# Mutating an antibody against a glutaredoxin domain-containing protein

The antibody Fv studied here covers a mixed surface on a glutaredoxin domain-containing protein. Its light chain faces a helical stretch rich in lysine and glutamate, while its heavy chain reaches across neighboring loops that offer hydrophobic side chains, exposed backbone and an aspartate. All structures and binding effects are computer predictions, not measurements.

Target sequence: MTEITSITDWKKNIMDSNFLLLITKESCEDCREVERYLENHDYRIDEYDIKKINLDNLESKKLIESMEWIKIEVDYVPFWSLIIDSIRVKSIKGNIELVKEIL

Starting antibody: VH: EVQLVQSGAEVKKPGASVKVSCKASGYNFIDHDIHWVRQAPGQGLEWIGYIDPENGGTTYARKFQGRVTMTADTSTSTVYMELSSLRSEDTAVYYCARERLILKGVLLYWGQGTLVTVSS VL: DVQVTQSPSSLSASVGDRVTITCRSSQSLLDEFGKNKLSWYLHKPGKAPQLLIYEATNRLSGVPDRFSGSGSGTDFTLTISSLQPEDFATYYCQQGYDDPLTFGQGTKVEIK

Here is the predicted structure of the unmutated complex.
Amino acid sequence: MTEITSITDWKKNIMDSNFLLLITKESCEDCREVERYLENHDYRIDEYDIKKINLDNLESKKLIESMEWIKIEVDYVPFWSLIIDSIRVKSIKGNIELVKEIL
Amino acid sequence: EVQLVQSGAEVKKPGASVKVSCKASGYNFIDHDIHWVRQAPGQGLEWIGYIDPENGGTTYARKFQGRVTMTADTSTSTVYMELSSLRSEDTAVYYCARERLILKGVLLYWGQGTLVTVSS
Amino acid sequence: DVQVTQSPSSLSASVGDRVTITCRSSQSLLDEFGKNKLSWYLHKPGKAPQLLIYEATNRLSGVPDRFSGSGSGTDFTLTISSLQPEDFATYYCQQGYDDPLTFGQGTKVEIK
Repeated sequence: MTEITSITDWKKNIMDSNFLLLITKESCEDCREVERYLENHDYRIDEYDIKKINLDNLESKKLIESMEWIKIEVDYVPFWSLIIDSIRVKSIKGNIELVKEIL
Repeated sequence: EVQLVQSGAEVKKPGASVKVSCKASGYNFIDHDIHWVRQAPGQGLEWIGYIDPENGGTTYARKFQGRVTMTADTSTSTVYMELSSLRSEDTAVYYCARERLILKGVLLYWGQGTLVTVSS
Repeated sequence: DVQVTQSPSSLSASVGDRVTITCRSSQSLLDEFGKNKLSWYLHKPGKAPQLLIYEATNRLSGVPDRFSGSGSGTDFTLTISSLQPEDFATYYCQQGYDDPLTFGQGTKVEIK
């Protein structure tokens, strides 16, 4: 699973592909369950690859601070956003069962 | 929905201690620091400290150091603030408040408040 | 410790008035990412404080657009562009730059 850790990587990924963004924390048990599920499903759901931002990764701190929407919208993990044509089109919080609601 | 529900009002004598509870629901308890803030009659908001429920780590305002103890019980999703050696100037409404996940130092969700009255 | 000081301590205004409250910090609240760690709260008797503005200028979702925050560094302003009857409250600025978190002394807004 691709982890996005920099503003440069973010810009490349949203320009080059449509994907499901997964936002996680290290202490999050539900996030670990989601990642175990994704390992068994090639890190894909429907036609979308999964790409991750880990809120506890110190290398990602500048990225997270640059993304105003993350700071205000992400108040629960796991958190999902569908990225289509460089735009965040839908978001939802929760486990795997809920992600289909934004597809 | 995120909720913080505090224990009921308390009446205490000078020199006693008080322990106020704050039960959290609607989110992952260990992911957010819980702050305590009070307001004495006719006065502004005063920050007391916070606890990190993940590891039990605390930071207290200098004024309260040595008199306040904060604890967290992850099995009940409850934090406690105990204030000892009470004085009449400790009469106040005590609030717990939850920090945002990413926005540190920003207090969005608050408990309903607990009136603590210290009188002889 | 970082101190924040509000002005005025109280004011009286009529519905429809423009209200301005200032907050001055003893040191810059601008962090390494260019964000001012200042929040504004509304507090009514018998209710918990309510967050209005975070990072000096960002209005919380659901807060009416008559509330706006401005300023940077040490000098900050909360503006209510057209005061409404429900805006009677005490307003607090709060710095979140460094521990201990500190609140201004409050500004009581009374409706004439």

Heavy and light chain residues carry the prefixes H: and L:, and residues without a prefix belong to the target. Numbering is sequential along each chain, not by an antibody scheme. Each round mutates the parent sequence, the best design so far.

Round 1. The mutations are H:E54D, H:L107F, L:F33Y and L:L60A. Of the old residues, only L:F33 makes substantial contact, lying against K61, K62 and E65. The calculation is essentially indifferent, so the parent sequence stays. The tyrosine keeps K61 and E65, suggesting that either ring suits this helix.

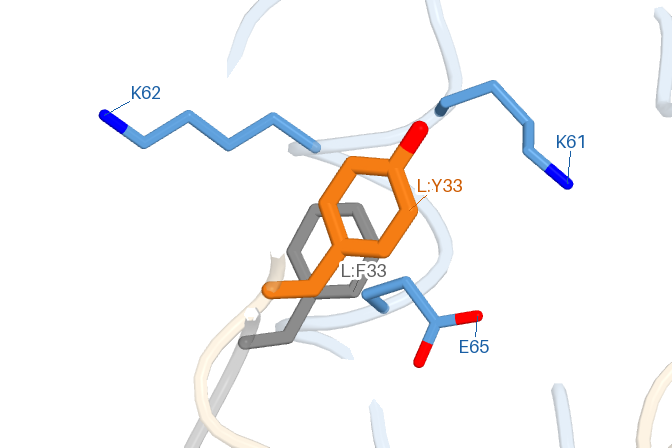
L:F33Y beside K61, K62 and E65, with the old side chain gray, the new one orange and target residues blue. These views use one predicted model apiece and draw its polar contacts as dashes; the description keeps to bonds found in a majority of the models.

Round 2. H:I102Y replaces an isoleucine nestled among L55, I70, K71 and V74, and L:N58K replaces a hydrogen-bond partner of E68. The pair is strongly disfavored by the calculation. No reliable pose emerges; the tyrosine may be too bulky for the isoleucine's niche.

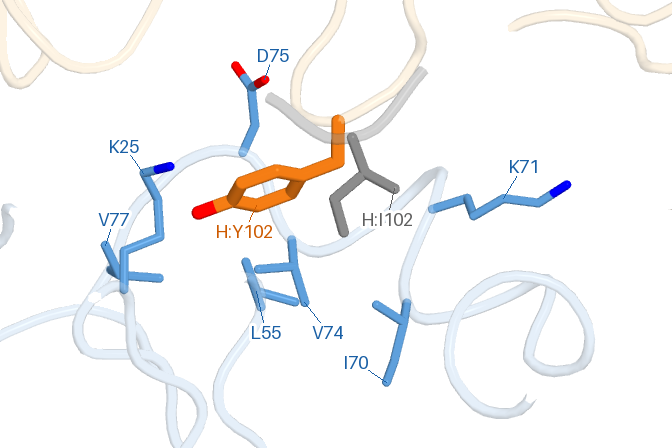
H:I102Y overlaid on the parent pose, near L55, I70, K71 and V74.

Round 3. H:R98Q changes an arginine salt-bridged to D75, and L:Y54V a framework tyrosine resting on I72. The calculation favors this variant, which becomes the parent sequence. The glutamine has no steady contact and the valine only grazes I72, but H:R100 gains a hydrogen bond to the K71 backbone. Smaller side chains may let CDR-H3 settle more comfortably.

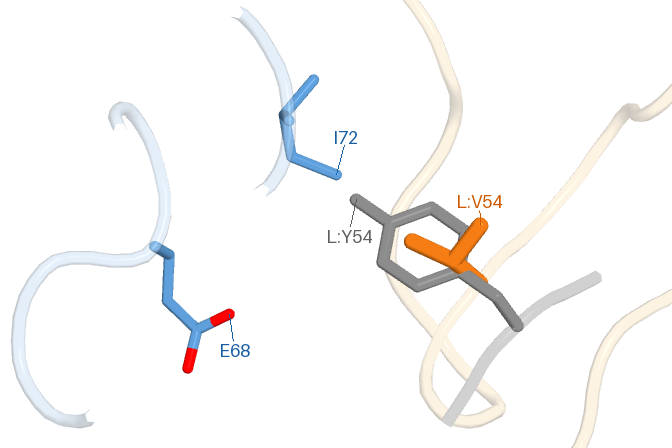
L:Y54V with E68 and I72.

Round 4. H:D33Y is combined with H:E54D, L:F33Y and L:L60A. H:D33 has no steady contact, H:E54 brushes S27, L:F33 lies along K61, K62 and E65, and L:L60 now leans on I72. This set is heavily disfavored, with no dependable pose. Suspicion falls on H:D33Y, since the others were tolerated in round 1, although L:L60 may matter more in this parent sequence.

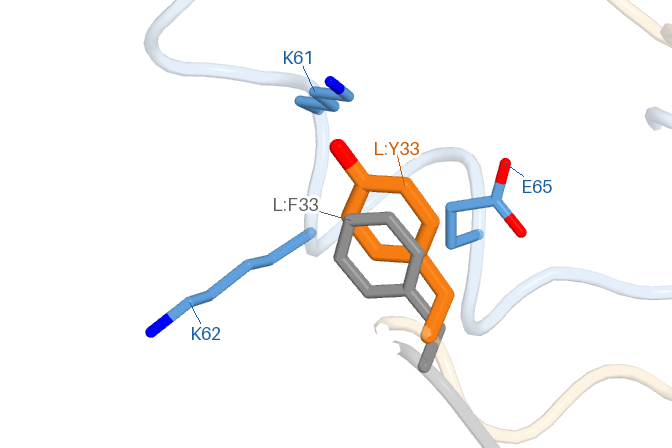
L:F33Y overlaid on the parent pose, near K61, K62 and E65.

Round 5. H:R100D reverses the charge of a residue bonded to the K71 and I72 backbone, while H:L103K alters a leucine touching K71. The calculation strongly disfavors the result and leaves its pose uncertain. Repulsion is plausible, as aspartate would sit near D75 and lysine near K71.

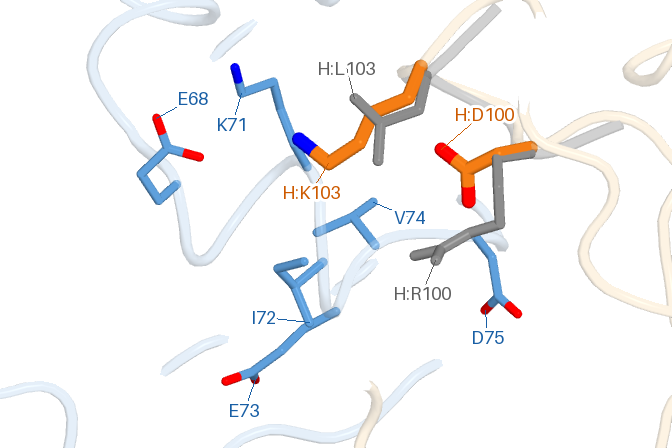
H:R100D and H:L103K overlaid on the parent pose, near K71, I72 and D75.

Round 6. Next come H:G26Y, H:L101F, H:L103I and L:S61N. H:L101 sits among K25, L55, V74, D75 and Y76, H:L103 meets K71, and the other two make little or no contact. The variant is sharply disfavored and cannot be placed confidently. Phenylalanine may fit poorly in the leucine's closely surrounded site.

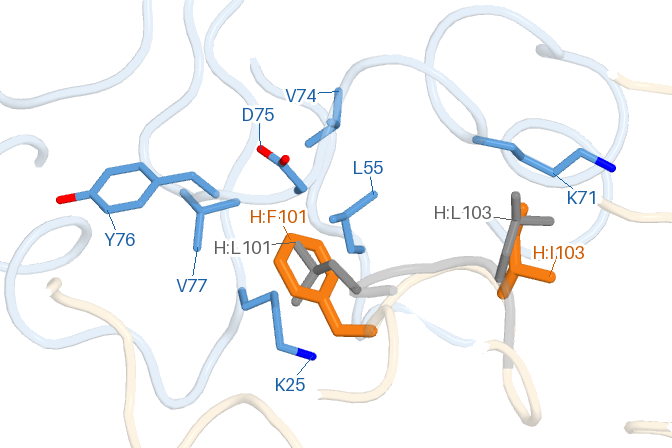
H:L101F and H:L103I with K25, L55, K71 and V74 to V77.

Round 7. H:I30L and H:D31T alter CDR-H1, where the isoleucine has no steady contact and the aspartate touches K25. Favored by the calculation, both are carried forward. The H:L30 backbone hydrogen-bonds to S27, and H:T31 contacts K25, C28 and V77. Nearby, H:Y27 takes up packing on Y76 as H:N28 gives it up. The loop seems to seat better, perhaps helped by threonine's methyl group.

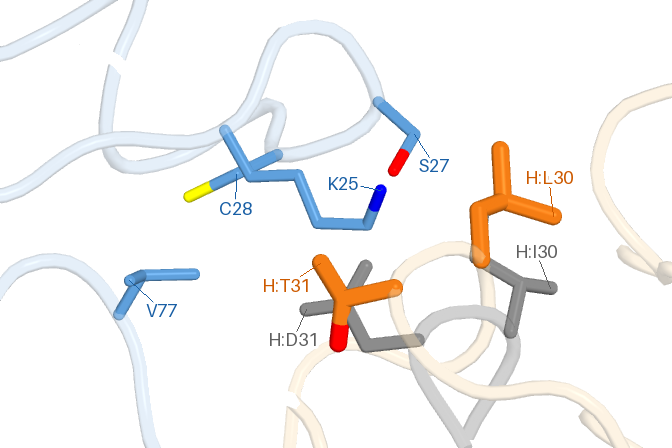
H:I30L and H:D31T with K25, S27, C28 and V77.

Round 8. This round tries H:T31K, H:Q98R, H:L101F and L:F33D. H:T31 and H:L101 both touch K25 and V77, H:Q98 skims D75, and L:F33 covers K61, K62 and E65. The combination is strongly disfavored, and no trustworthy pose results. Lysine near K25, aspartate near E65 and crowding by H:F101 could each contribute.

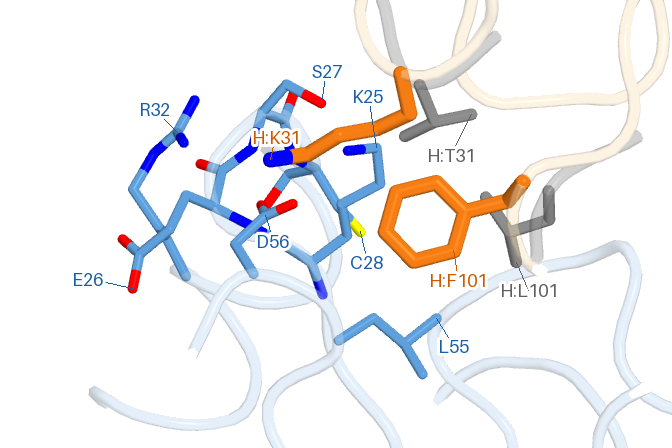
H:L101F and H:T31K overlaid on the parent pose, near K25, S27, C28 and L55.

Round 9. H:E54D, H:R100Y, H:L103G and L:K35F are made together. H:E54 touches S27, H:R100 holds D75 and the K71 and I72 backbone, H:L103 meets K71, and L:K35 pairs with E68. The calculation disfavors them by a wide margin. The pose is unresolved, but giving up the salt bridges to D75 and E68 is a likely cost.

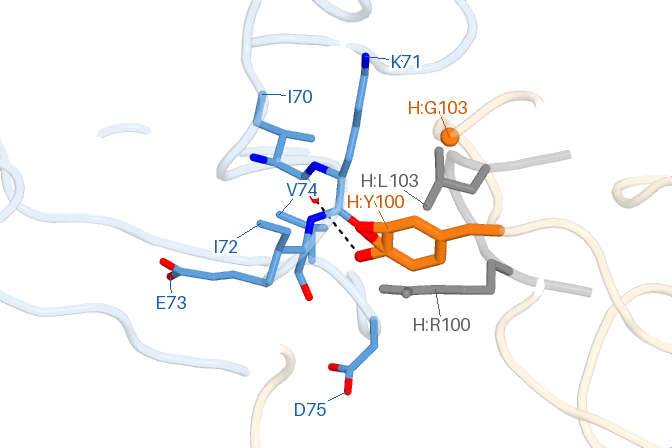
H:R100Y and H:L103G with I70 to D75.

Round 10. H:H32Y, H:R100S, H:L101Y and H:I102Y replace residues that grip the stretch from I70 to V77, with the histidine bonded to the D75 backbone. This variant is heavily disfavored and lacks a reliable pose. The added rings probably crowd the site, while serine cannot match arginine's reach or charge.

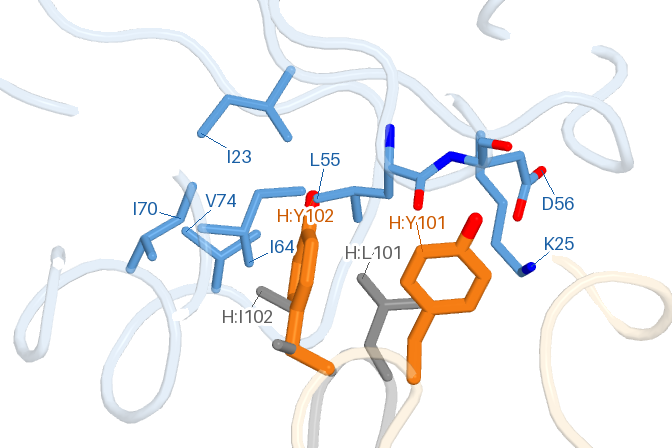
H:L101Y and H:I102Y overlaid on the parent pose, near K25, L55, I64, I70 and V74.

Round 11. The mutations are H:Y27V, H:E54D, H:L108M and L:F33Y. Beforehand, H:Y27 rests on Y76, H:E54 on S27, and L:F33 on K61, K62 and E65, while H:L108 grazes D75. The calculation favors the set, making it the parent sequence. The new residues gain no partners, and H:V27 only brushes Y76. Elsewhere, H:H32 adds a hydrogen bond to D75 and L:E55 packs against K71, while H:L101 and H:I102 lose V74. The benefit may be indirect and cannot be assigned to one mutation.

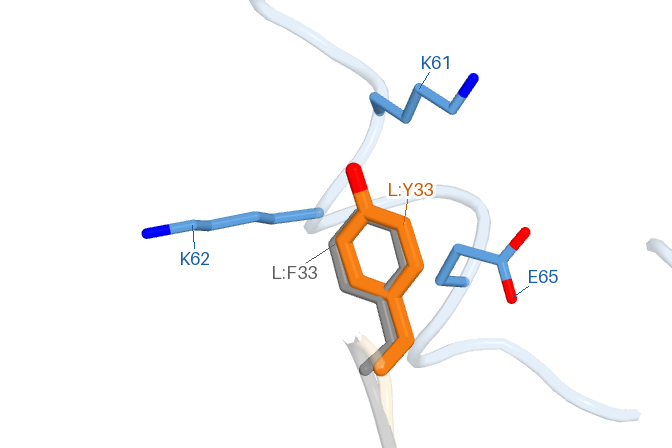
L:F33Y with K61, K62 and E65.

Round 12. H:G26A, H:L30F, H:L103I and H:Y109S change residues that respectively graze Y76, bond to S27, touch K71 and graze D75. Together they are strongly disfavored. H:F30 adds packing on S27 and H:I103 retains K71, but D75 loses hydrogen bonds from H:H32 and the H:L101 backbone. A looser hold on D75 may outweigh the new packing.

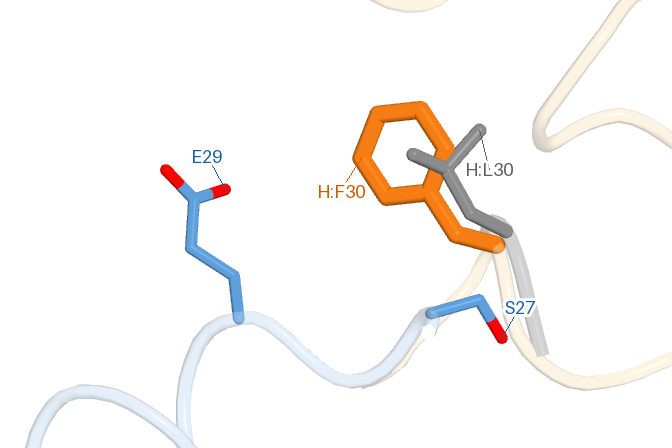
H:L30F with S27 and E29.

Round 13. H:R100I replaces the salt-bridge partner of D75, and H:I102W the residue lying against L55, I64, I70 and K71. The calculation sharply disfavors this pair and finds no convincing pose. Isoleucine cannot supply arginine's polar bonds, and tryptophan probably overfills the hydrophobic patch.

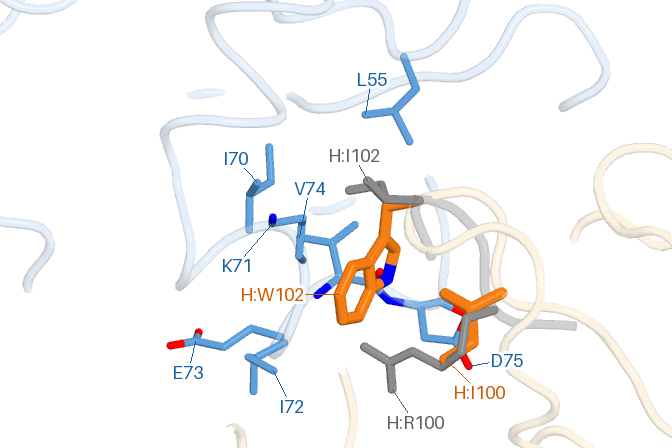
H:R100I and H:I102W overlaid on the parent pose, near L55, I70, K71 and D75.

Round 14. The same positions, with the same starting contacts, receive H:R100Y and H:I102V. The variant is disfavored by a large margin. Tyrosine keeps hydrogen bonds to the K71 and I72 backbone but forms no salt bridge, and valine falls short of I64. H:H32 and H:L101 also lose their hydrogen bonds to D75, again suggesting that this network matters.

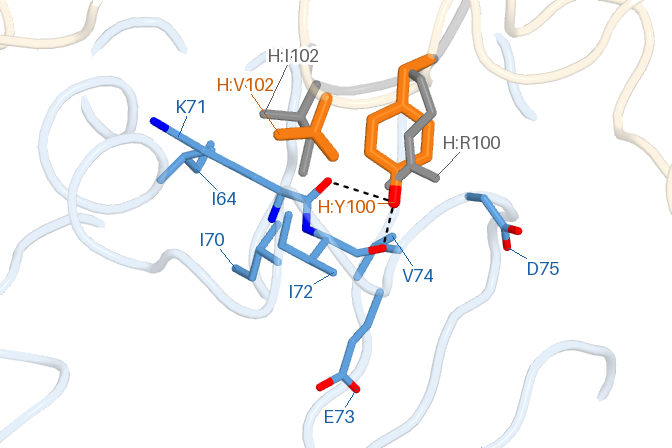
H:R100Y and H:I102V with I64, I70, K71, I72 and D75.

Round 15. H:T31L and H:H32Y alter a threonine touching K25 and C28 and a histidine bonded to the backbone and side chain of D75. The calculation strongly disfavors the change. Leucine trades K25 for S27, tyrosine keeps the backbone bond but not the side-chain one, and H:L30 loses its bond to S27. The larger residues appear to unseat CDR-H1.

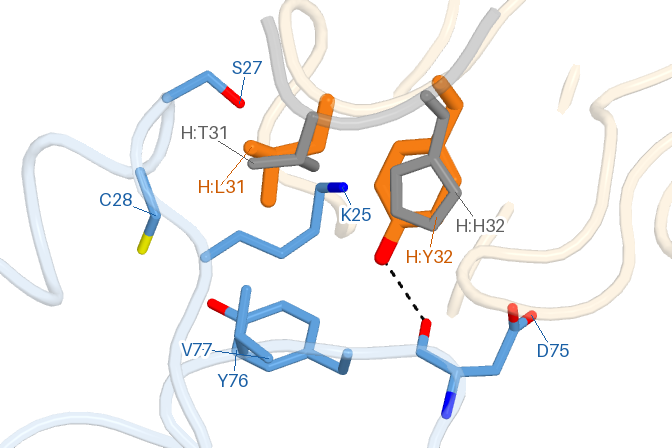
H:T31L and H:H32Y with K25, S27, C28 and D75.

Round 16. H:R100H and H:L101N change partners of D75, while L:K35E and L:E55Y change residues salt-bridged to E68 and K71, respectively. The set is heavily disfavored, its pose undetermined. Lost charge pairing, a glutamate facing E68 and a polar residue in the leucine's site are all plausible causes.

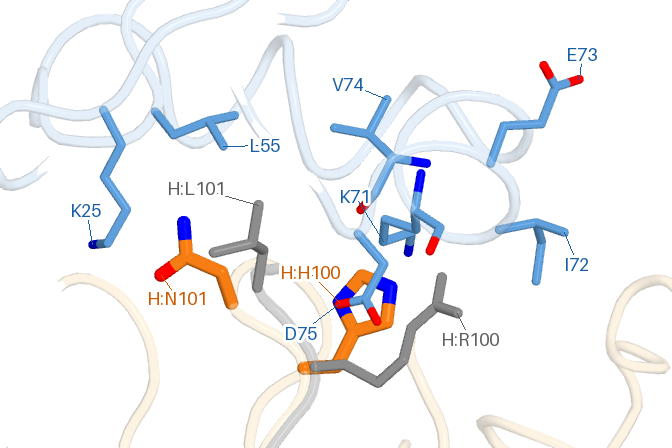
H:R100H and H:L101N overlaid on the parent pose, near K25, L55, K71 and D75.

Round 17. H:T31Y and L:E55Y put tyrosines where threonine touches K25 and C28 and where glutamate pairs with K71. The calculation disfavors the pair strongly. Without a reliable pose, contacts cannot explain this, though crowding in CDR-H1 and the missing salt bridge are reasonable guesses.

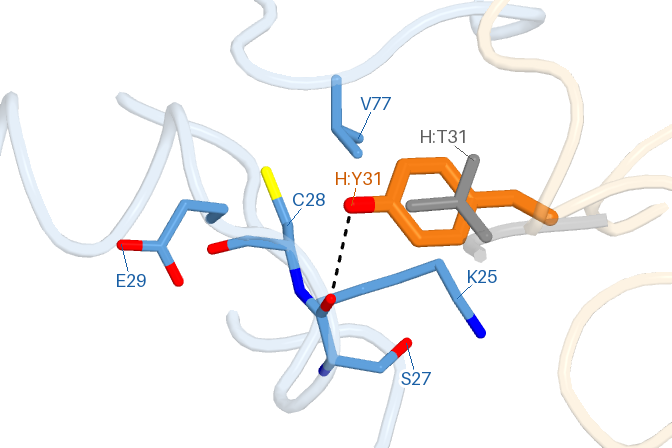
H:T31Y with K25, S27, C28 and V77.

The best design is the one from round 11, which the calculation strongly favors over the start. It carries H:Y27V, H:I30L, H:D31T, H:E54D, H:R98Q, H:L108M, L:F33Y and L:Y54V.

Final antibody: VH: EVQLVQSGAEVKKPGASVKVSCKASGVNFLTHDIHWVRQAPGQGLEWIGYIDPDNGGTTYARKFQGRVTMTADTSTSTVYMELSSLRSEDTAVYYCAQERLILKGVLMYWGQGTLVTVSS VL: DVQVTQSPSSLSASVGDRVTITCRSSQSLLDEYGKNKLSWYLHKPGKAPQLLIVEATNRLSGVPDRFSGSGSGTDFTLTISSLQPEDFATYYCQQGYDDPLTFGQGTKVEIK

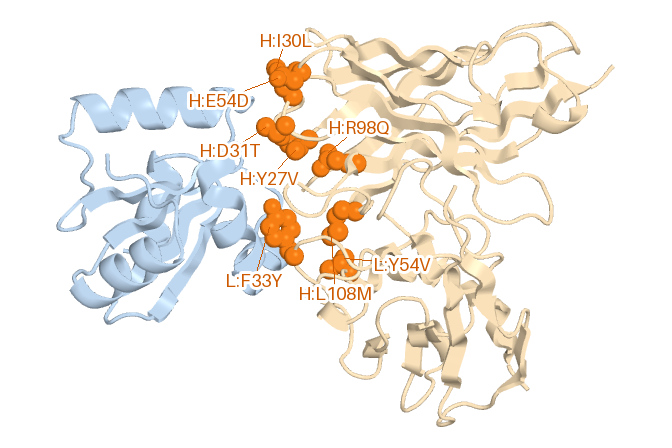
The final complex, with the target pale blue, the antibody pale orange and side chains that differ from the start as orange spheres.

Because mutations always come in groups, the preferences of single positions are inferred. The predictions favor an interface centered on CDR-H3: arginine at H:100 to pair with D75 and bond to the K71 and I72 backbone, followed by medium aliphatic residues, H:L101, H:I102 and H:L103, against the surface around L55, I70 and K71. Histidine at H:32 completes the hold on D75, and a compact threonine at H:31 suits K25 and C28.

On the light chain, the predictions favor an aromatic ring at L:33 along K61 and E65, lysine at L:35 opposite E68, and glutamate at L:55 opposite K71. They leave some room for change at the rim, but argue against bulky residues at H:31, H:101 and H:102, new like-charge pairings, and trading the hydrogen bonds around D75 for extra packing.